# Mutating a minibinder against the ARID domain of human ARID2

The target is the ARID domain of human AT-rich interactive domain-containing protein 2.

Target sequence: RRKGLAFLDELRQFHHSRGSPFKKIPAVGGKELDLHGLYTRVTTLGGFAKVSEKNQWGEIVEEFNFPRSCSNAAFALKQYYLRYLEKYEKVHH

Starting binder: SSMTKKEIKAELIEMNKKFLEEYGLTADELEEIIDQALDEVYAELDLPDDYDFEGDEDMFDEMLEKVLDRIDELKEAKKAAKAAQ

All structures and binding outcomes here are computed predictions, with no measurement behind them.

## M3H and E11Q

Introduced into the starting binder, M3H and E11Q lower the predicted affinity. In helix 1, binder E11 lies against target F75 and forms a salt bridge with target K78, while binder M3, in the N-terminal loop, only grazes target Q79. The mutant cannot be placed reliably on the target. Losing the charge at position 11 is a plausible cost, but its effect cannot be separated from that of M3H. The starting design remains the incumbent.

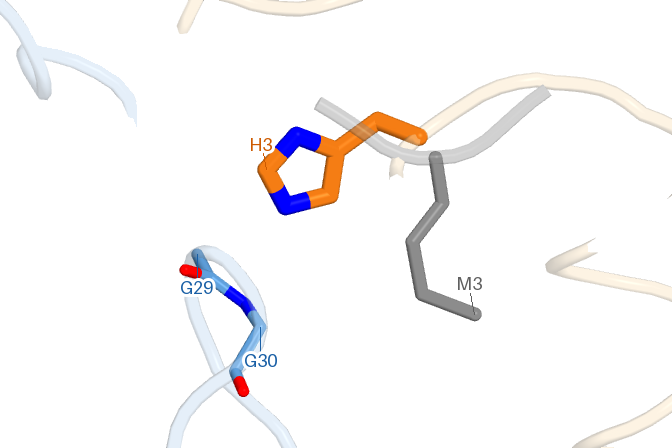
M3H near target G29 and G30, with the old binder laid onto the new pose, the old side chain in gray, the new one in orange and target residues in blue. Here and below, any dashes link polar atoms that lie close in one sampled model; only those that persist from model to model count as bonds in the text.

## E57L and L68N

E57L and L68N, both in helix 3, come out tighter than the incumbent in the prediction. Binder E57 engages only target R83, whereas L57 nestles among target H15, S20, F22, R83 and Y84, and its backbone hydrogen-bonds to Y84. A leucine seems well suited to this partly aromatic surface, where burying a carboxylate would be costly. Binder N68 hydrogen-bonds to target N72 but gives up the contact that L68 makes with target A76.

Nearby, binder D58 gains hydrogen bonds to the backbone of target K23 and K24, and binder F60 reaches target Y80, although binder D61 loses its salt bridge with target R83. The credit belongs to the pair, and both mutations are carried forward.

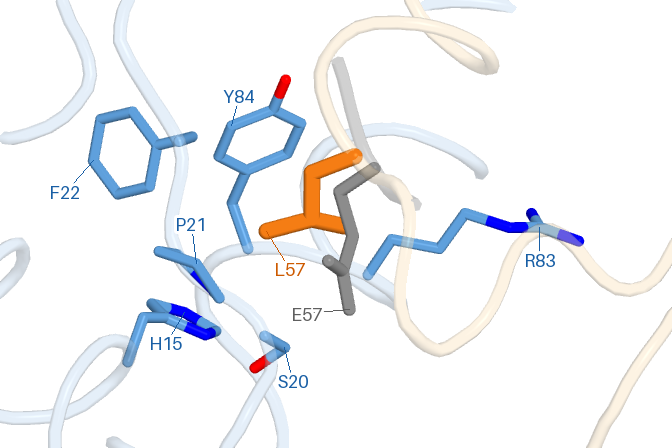
E57L among target H15, S20, F22, R83 and Y84, with the old binder laid onto the new pose.

## L57E and D61N

For the L57E and D61N mutant, modelled binding shows a large loss relative to the incumbent. It replaces both the well-surrounded leucine and binder D61, which sits one turn along helix 3, touching target P26 and hydrogen-bonding to target Y80. No dependable pose emerges, so I can only infer that disturbing these neighbouring contacts together is too costly.

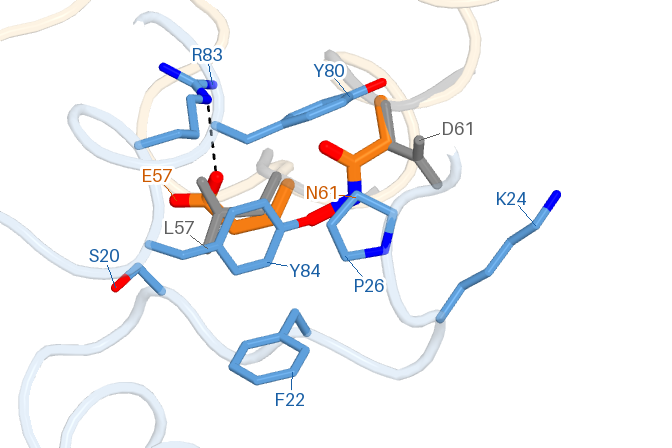
L57E and D61N with target F22, P26, Y80, R83 and Y84.

## G55N and D61F

With G55N and D61F in the binder, predicted affinity is compromised. In the loop before helix 3, N55 rests on target S20, which the glycine hardly reaches. Binder F61 meets target P26, Y80 and Y84, but cannot make the aspartate's hydrogen bond to Y80. Meanwhile, binder L57 loses its hold on target S20 and Y84, suggesting that the new ring competes with it for space.

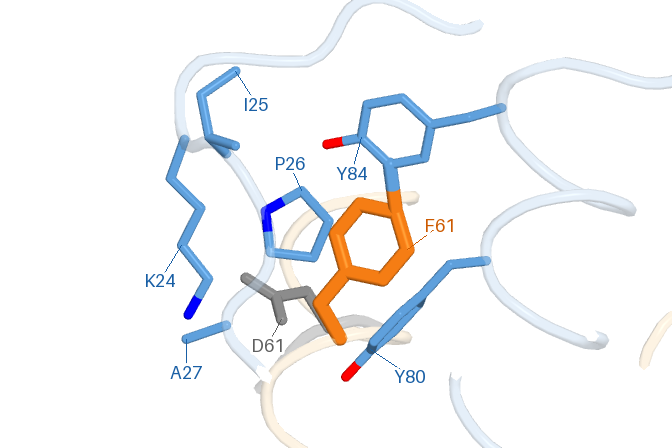
D61F beside target P26, Y80 and Y84.

## L57E and D61Q

The prediction flags L57E with D61Q as looser than the incumbent. Binder E57 forms a salt bridge with target R83 and stays against Y84, but lacks the leucine's contacts with target H15, S20 and F22. Binder Q61 trades the hydrogen bond to target Y80 for bonds to target Y84 and the K24 backbone. These polar gains apparently do not repay the lost packing. Still, with E57 present, glutamine at position 61 fares better than the shorter asparagine.

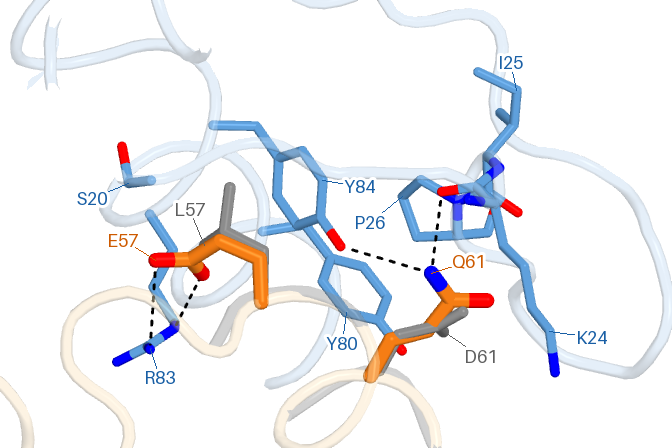
L57E and D61Q with target K24, P26, Y80, R83 and Y84.

## G55D and L57D

Binding computed for the G55D and L57D mutant falls far below the incumbent's. Binder G55 skims target G19 and S20, right beside the patch that binder L57 covers. The mutant has no trustworthy pose, but aspartate offers little nonpolar surface, and adding acids beside binder E54, D56 and D58 may create repulsion.

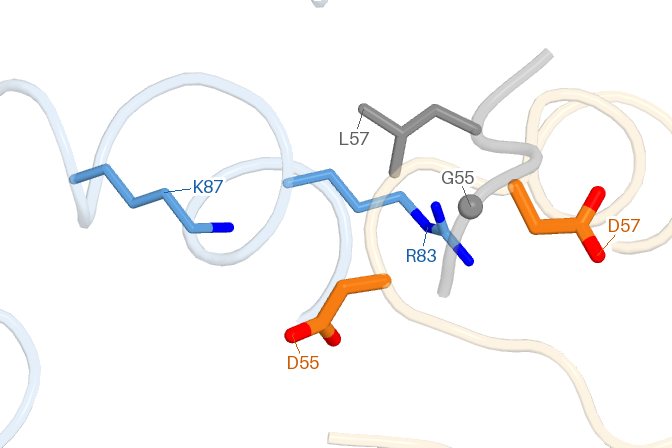
L57D and G55D with target R83 and K87, the old binder superimposed on the new pose.

## E11L and L57N

Introduced together, E11L and L57N sharply reduce predicted affinity. Binder L11 cannot keep the glutamate's salt bridge to target K78 or its hydrogen bond to target Q79. Binder N57 is roughly leucine-sized but polar, and presumably a poor partner for target F22 and Y84. The binding mode is unresolved, and either mutation could be responsible.

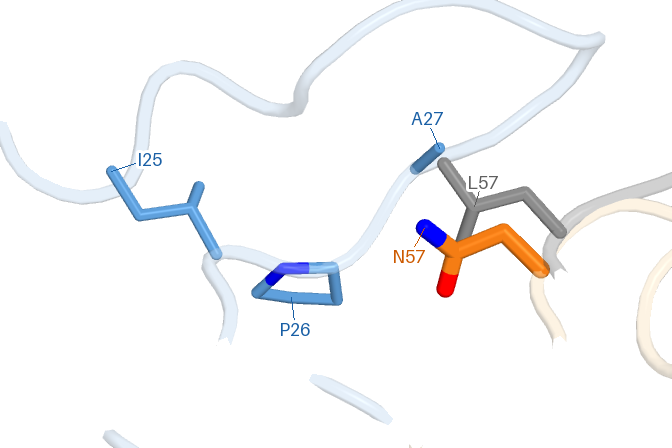
L57N with target I25, P26 and A27, the old binder superimposed on the new pose.

## I8W and G55H

I8W with G55H is predicted to be about indistinguishable from the incumbent. In helix 1, binder I8 brushes target F75, whereas the bulkier W8 finds no lasting contact. Binder H55 adds a hydrogen bond to the backbone of target G19, and binder E54 pairs with target R83. However, binder E11 and L12 come off target F75, and the salt bridge to target K78 goes too. Gains and losses may simply cancel, and neither mutation is kept.

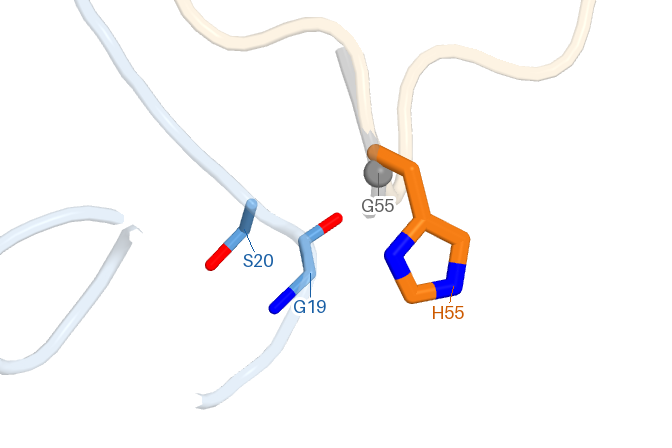
G55H next to target G19 and S20.

## M15W and D58Y

For M15W with D58Y, the result is a loss in predicted binding. In helix 1, binder W15 keeps the methionine's contacts with target A74 and F75 and adds target W57, but binder E11 loses its salt bridge. In helix 3, Y58 merely leans on target K24, where D58 touches target F22 and K23 and hydrogen-bonds to the backbone of K23 and K24. A small carboxylate probably suits that exposed loop backbone better than a ring does, though the tryptophan may share the blame.

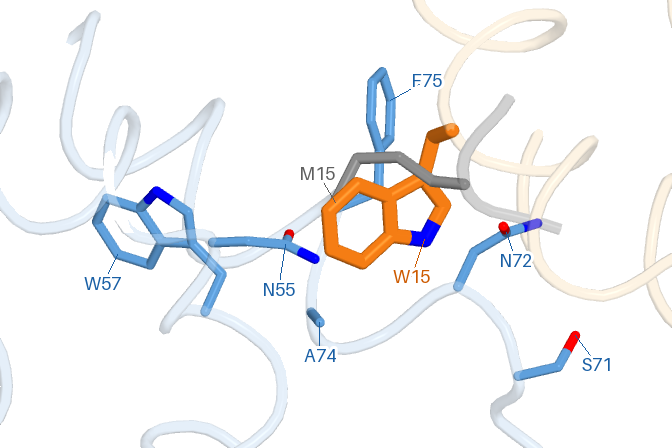
M15W near target W57, A74 and F75.

## L57V and D72H

Placed in the binder, L57V and D72H severely compromise the expected affinity. Valine is hydrophobic, but it is shorter than leucine and less comfortable in a helix, so it may not span the patch around target F22 and Y84. Farther along helix 3, D72H replaces a hydrogen-bond partner of target S71. Without a reliable pose, both explanations remain conjecture.

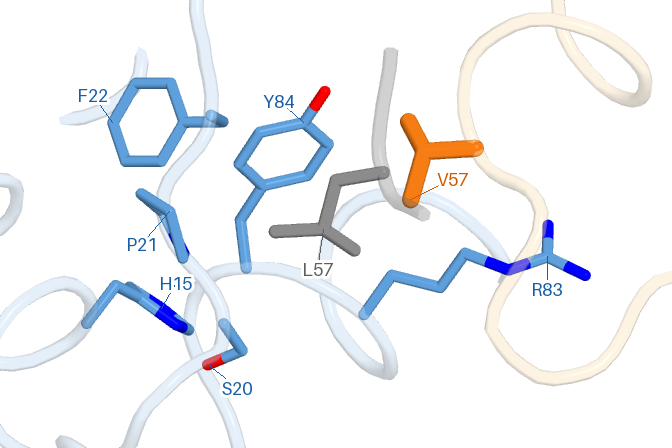
L57V among target H15, S20, F22, R83 and Y84.

## L57E and N68M

L57E with N68M is modelled as looser than the incumbent. Charge returns to the leucine's site, and methionine removes the amide through which binder N68 can hydrogen-bond to target N72. The new contacts are too uncertain to read, but the outcome agrees with the earlier mutants that give up L57.

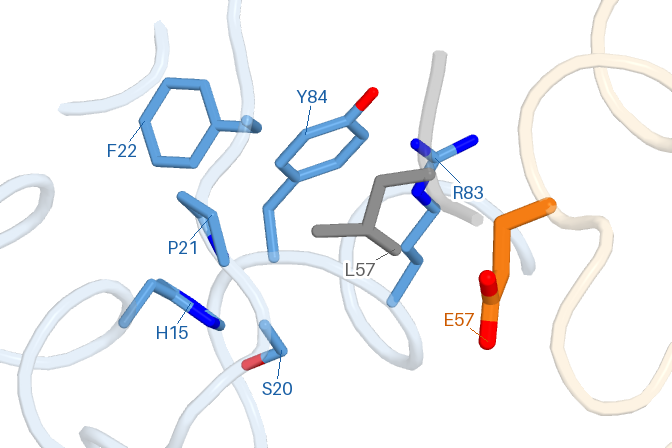
L57E among target H15, S20, F22, R83 and Y84.

## L30V and E65D

Computed binding for the L30V and E65D mutant is probably a loss relative to the incumbent. Position 30, in helix 2, makes no sustained target contact with either side chain. In helix 3, binder E65 just reaches target A27 and Y80, while the shorter D65 grazes only Y80. Binder K75 also switches its hydrogen bond from target S71 to the backbone of target S69. These small shifts do not clearly explain the result, and the incumbent stays.

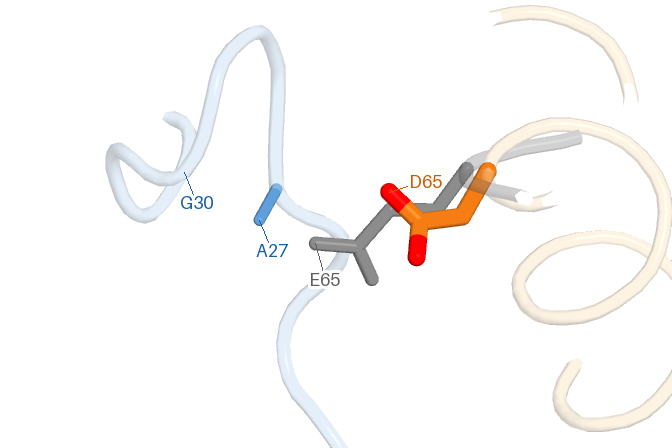
E65D near target A27 and G30.

## N16Q and F19K

Introduced into helix 1, N16Q and F19K improve the predicted affinity. Binder Q16 hydrogen-bonds to target N72 just as N16 does, and neither F19 nor K19 holds a steady target contact. The gains appear on helix 3, where binder D61 bonds to the backbone of target A27, and binder E65 settles against A27 and bonds to the backbone of target G30. The local contacts do not explain this, although a subtle reseating of the binder might. This mutant becomes the incumbent.

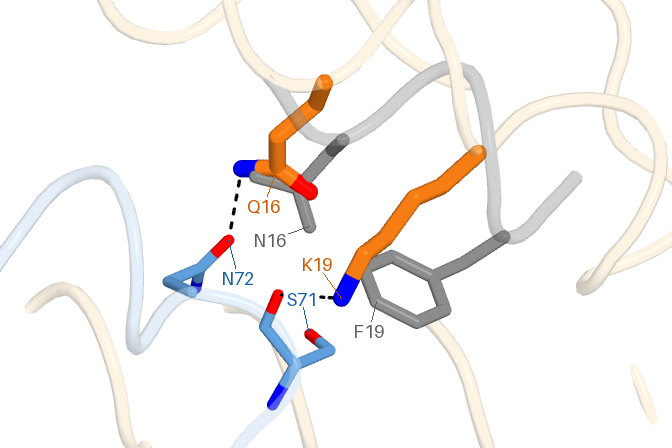
N16Q and F19K with target S71 and N72.

## Q16N and E65Q

Q16N with E65Q is predicted to bind far more tightly than the incumbent. Position 16 returns to asparagine and keeps its hydrogen bond to target N72. Binder Q65 still rests on target A27 but drops the bond to target G30, and binder N68 loses its hydrogen bond to target N72.

The contacts offer no account of so large a gain. Removing a charge from a very acidic helix may help, but nothing isolates E65Q from the reversion. Both mutations are carried forward, and K19 stays.

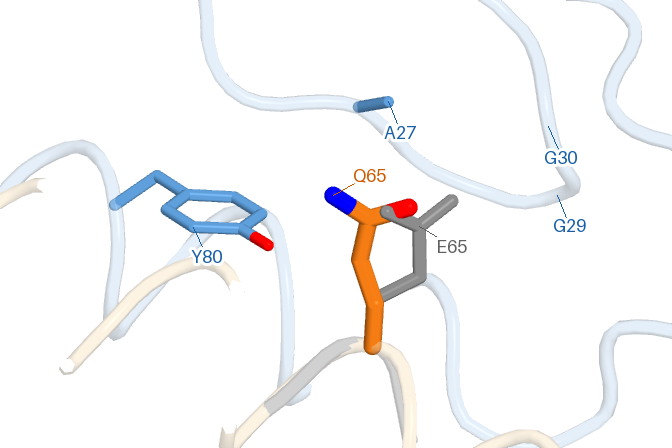
E65Q near target A27, G29, G30 and Y80.

## G55N and K78A

For the G55N and K78A mutant, modelled binding is at parity with the incumbent. Binder N55 firms up the glycine's faint contact with target G19, while binder D61 loses its bond to target A27. Binder position 78, late in helix 3, has no stable target contact as lysine or alanine. G55N is tolerated here, which hints that D61F was the liability in their earlier pairing. The incumbent is unchanged.

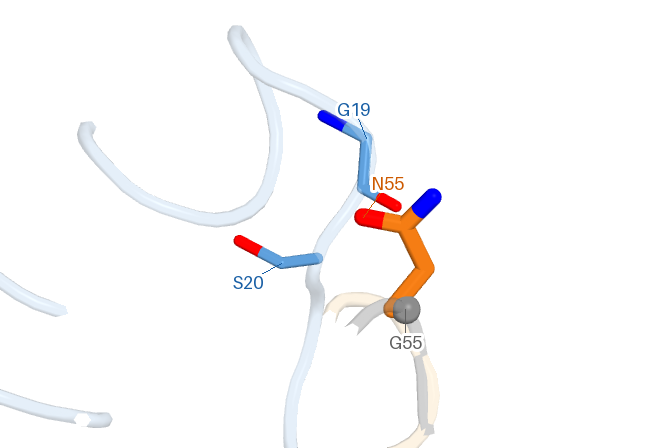
G55N next to target G19 and S20.

## T4S and I8M

With T4S and I8M introduced, predicted affinity is conserved. Binder position 4, in the N-terminal loop, stays out of the interface. Binder M8 lies against target F75 more fully than the isoleucine, and binder M3 meets target Q79, but binder Y23 leaves target S71. Extra packing on F75 seems to add little, perhaps because the binder already covers it well. Neither mutation is retained.

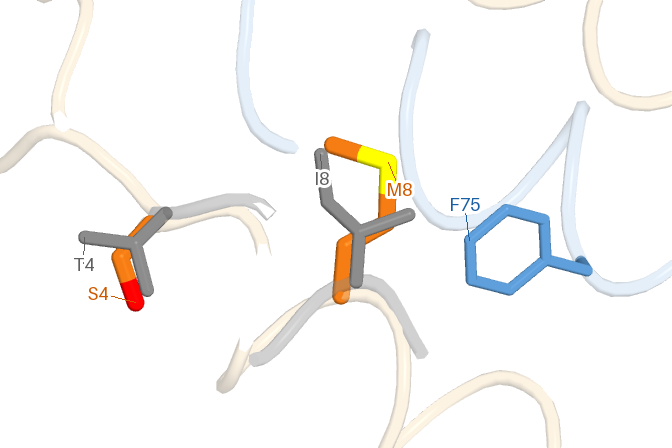
I8M and T4S with target F75.

## F60W and D72N

F60W with D72N is flagged as far looser than the incumbent in the prediction. In helix 3, binder W60 touches the same target residues as F60, namely Q79, Y80 and R83, so the larger ring finds no new partner. The asparagine at binder position 72 keeps a hydrogen bond to target S71, but its backbone partner shifts from target S71 to S69. Binder Y23 and K75 both let go of target S71, and binder N68 leaves target N72. The bulkier ring may lever the helix away, or the lost charge may unsettle this polar cluster.

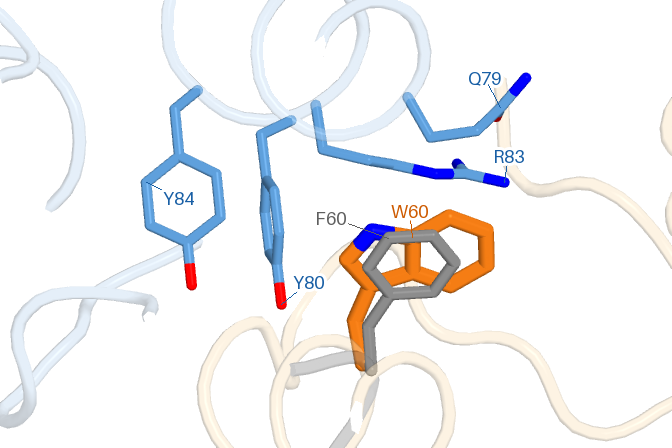
F60W against target Q79, Y80, R83 and Y84.

## The design with F19K, E57L, E65Q and L68N

The best design overall is the incumbent established by Q16N and E65Q. It differs from the start by F19K, E57L, E65Q and L68N, is predicted to bind far better, and has a confidently modelled interface.

Final binder: SSMTKKEIKAELIEMNKKKLEEYGLTADELEEIIDQALDEVYAELDLPDDYDFEGDLDMFDEMLQKVNDRIDELKEAKKAAKAAQ

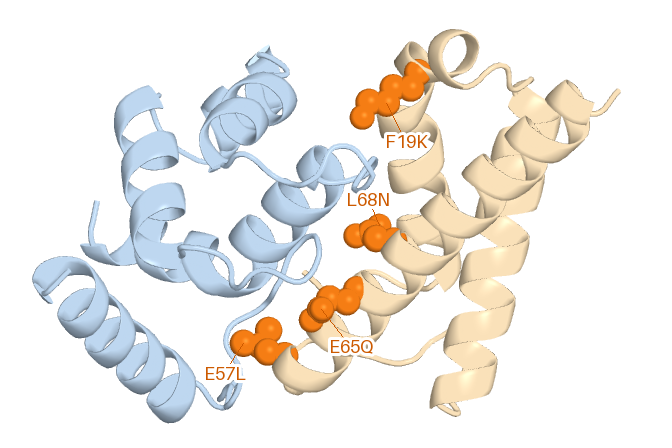
The whole final complex, with the target in pale blue, the binder in pale orange and the side chains that differ from the start as orange spheres.

## What this target wants from a binder

The predictions favor an interface carried mainly by helix 3, with leucine at binder position 57 against target H15, S20, F22, R83 and Y84. Every mutant that replaces it with glutamate, aspartate, asparagine or valine fares worse, although each carries a second mutation. Binder F60 and L64 extend the nonpolar face across target Y80 toward F75. Alongside them, the favored design has aspartates at 58 and 61, bonding to the target backbone at K23, K24 and A27, and a neutral glutamine at 65.

On helix 1, the predictions favor binder E11 paired with target K78, and hydrophobic L12 and M15 against target F75. Around target S71 and N72 they favor polar partners, supplied by binder N16, Y23, N68, D72 and K75. Binder positions 4, 8, 55 and 78 tolerate some substitutions without a predicted gain.

Since the evidence comes from paired mutations, the cautions are provisional: avoid large aromatics at binder positions 15, 58 and 61, a bigger ring at 60, and removing the acids at 11 and 72. The predictions tend to favor preserving this arrangement of packing and hydrogen bonds over adding contacts at its expense.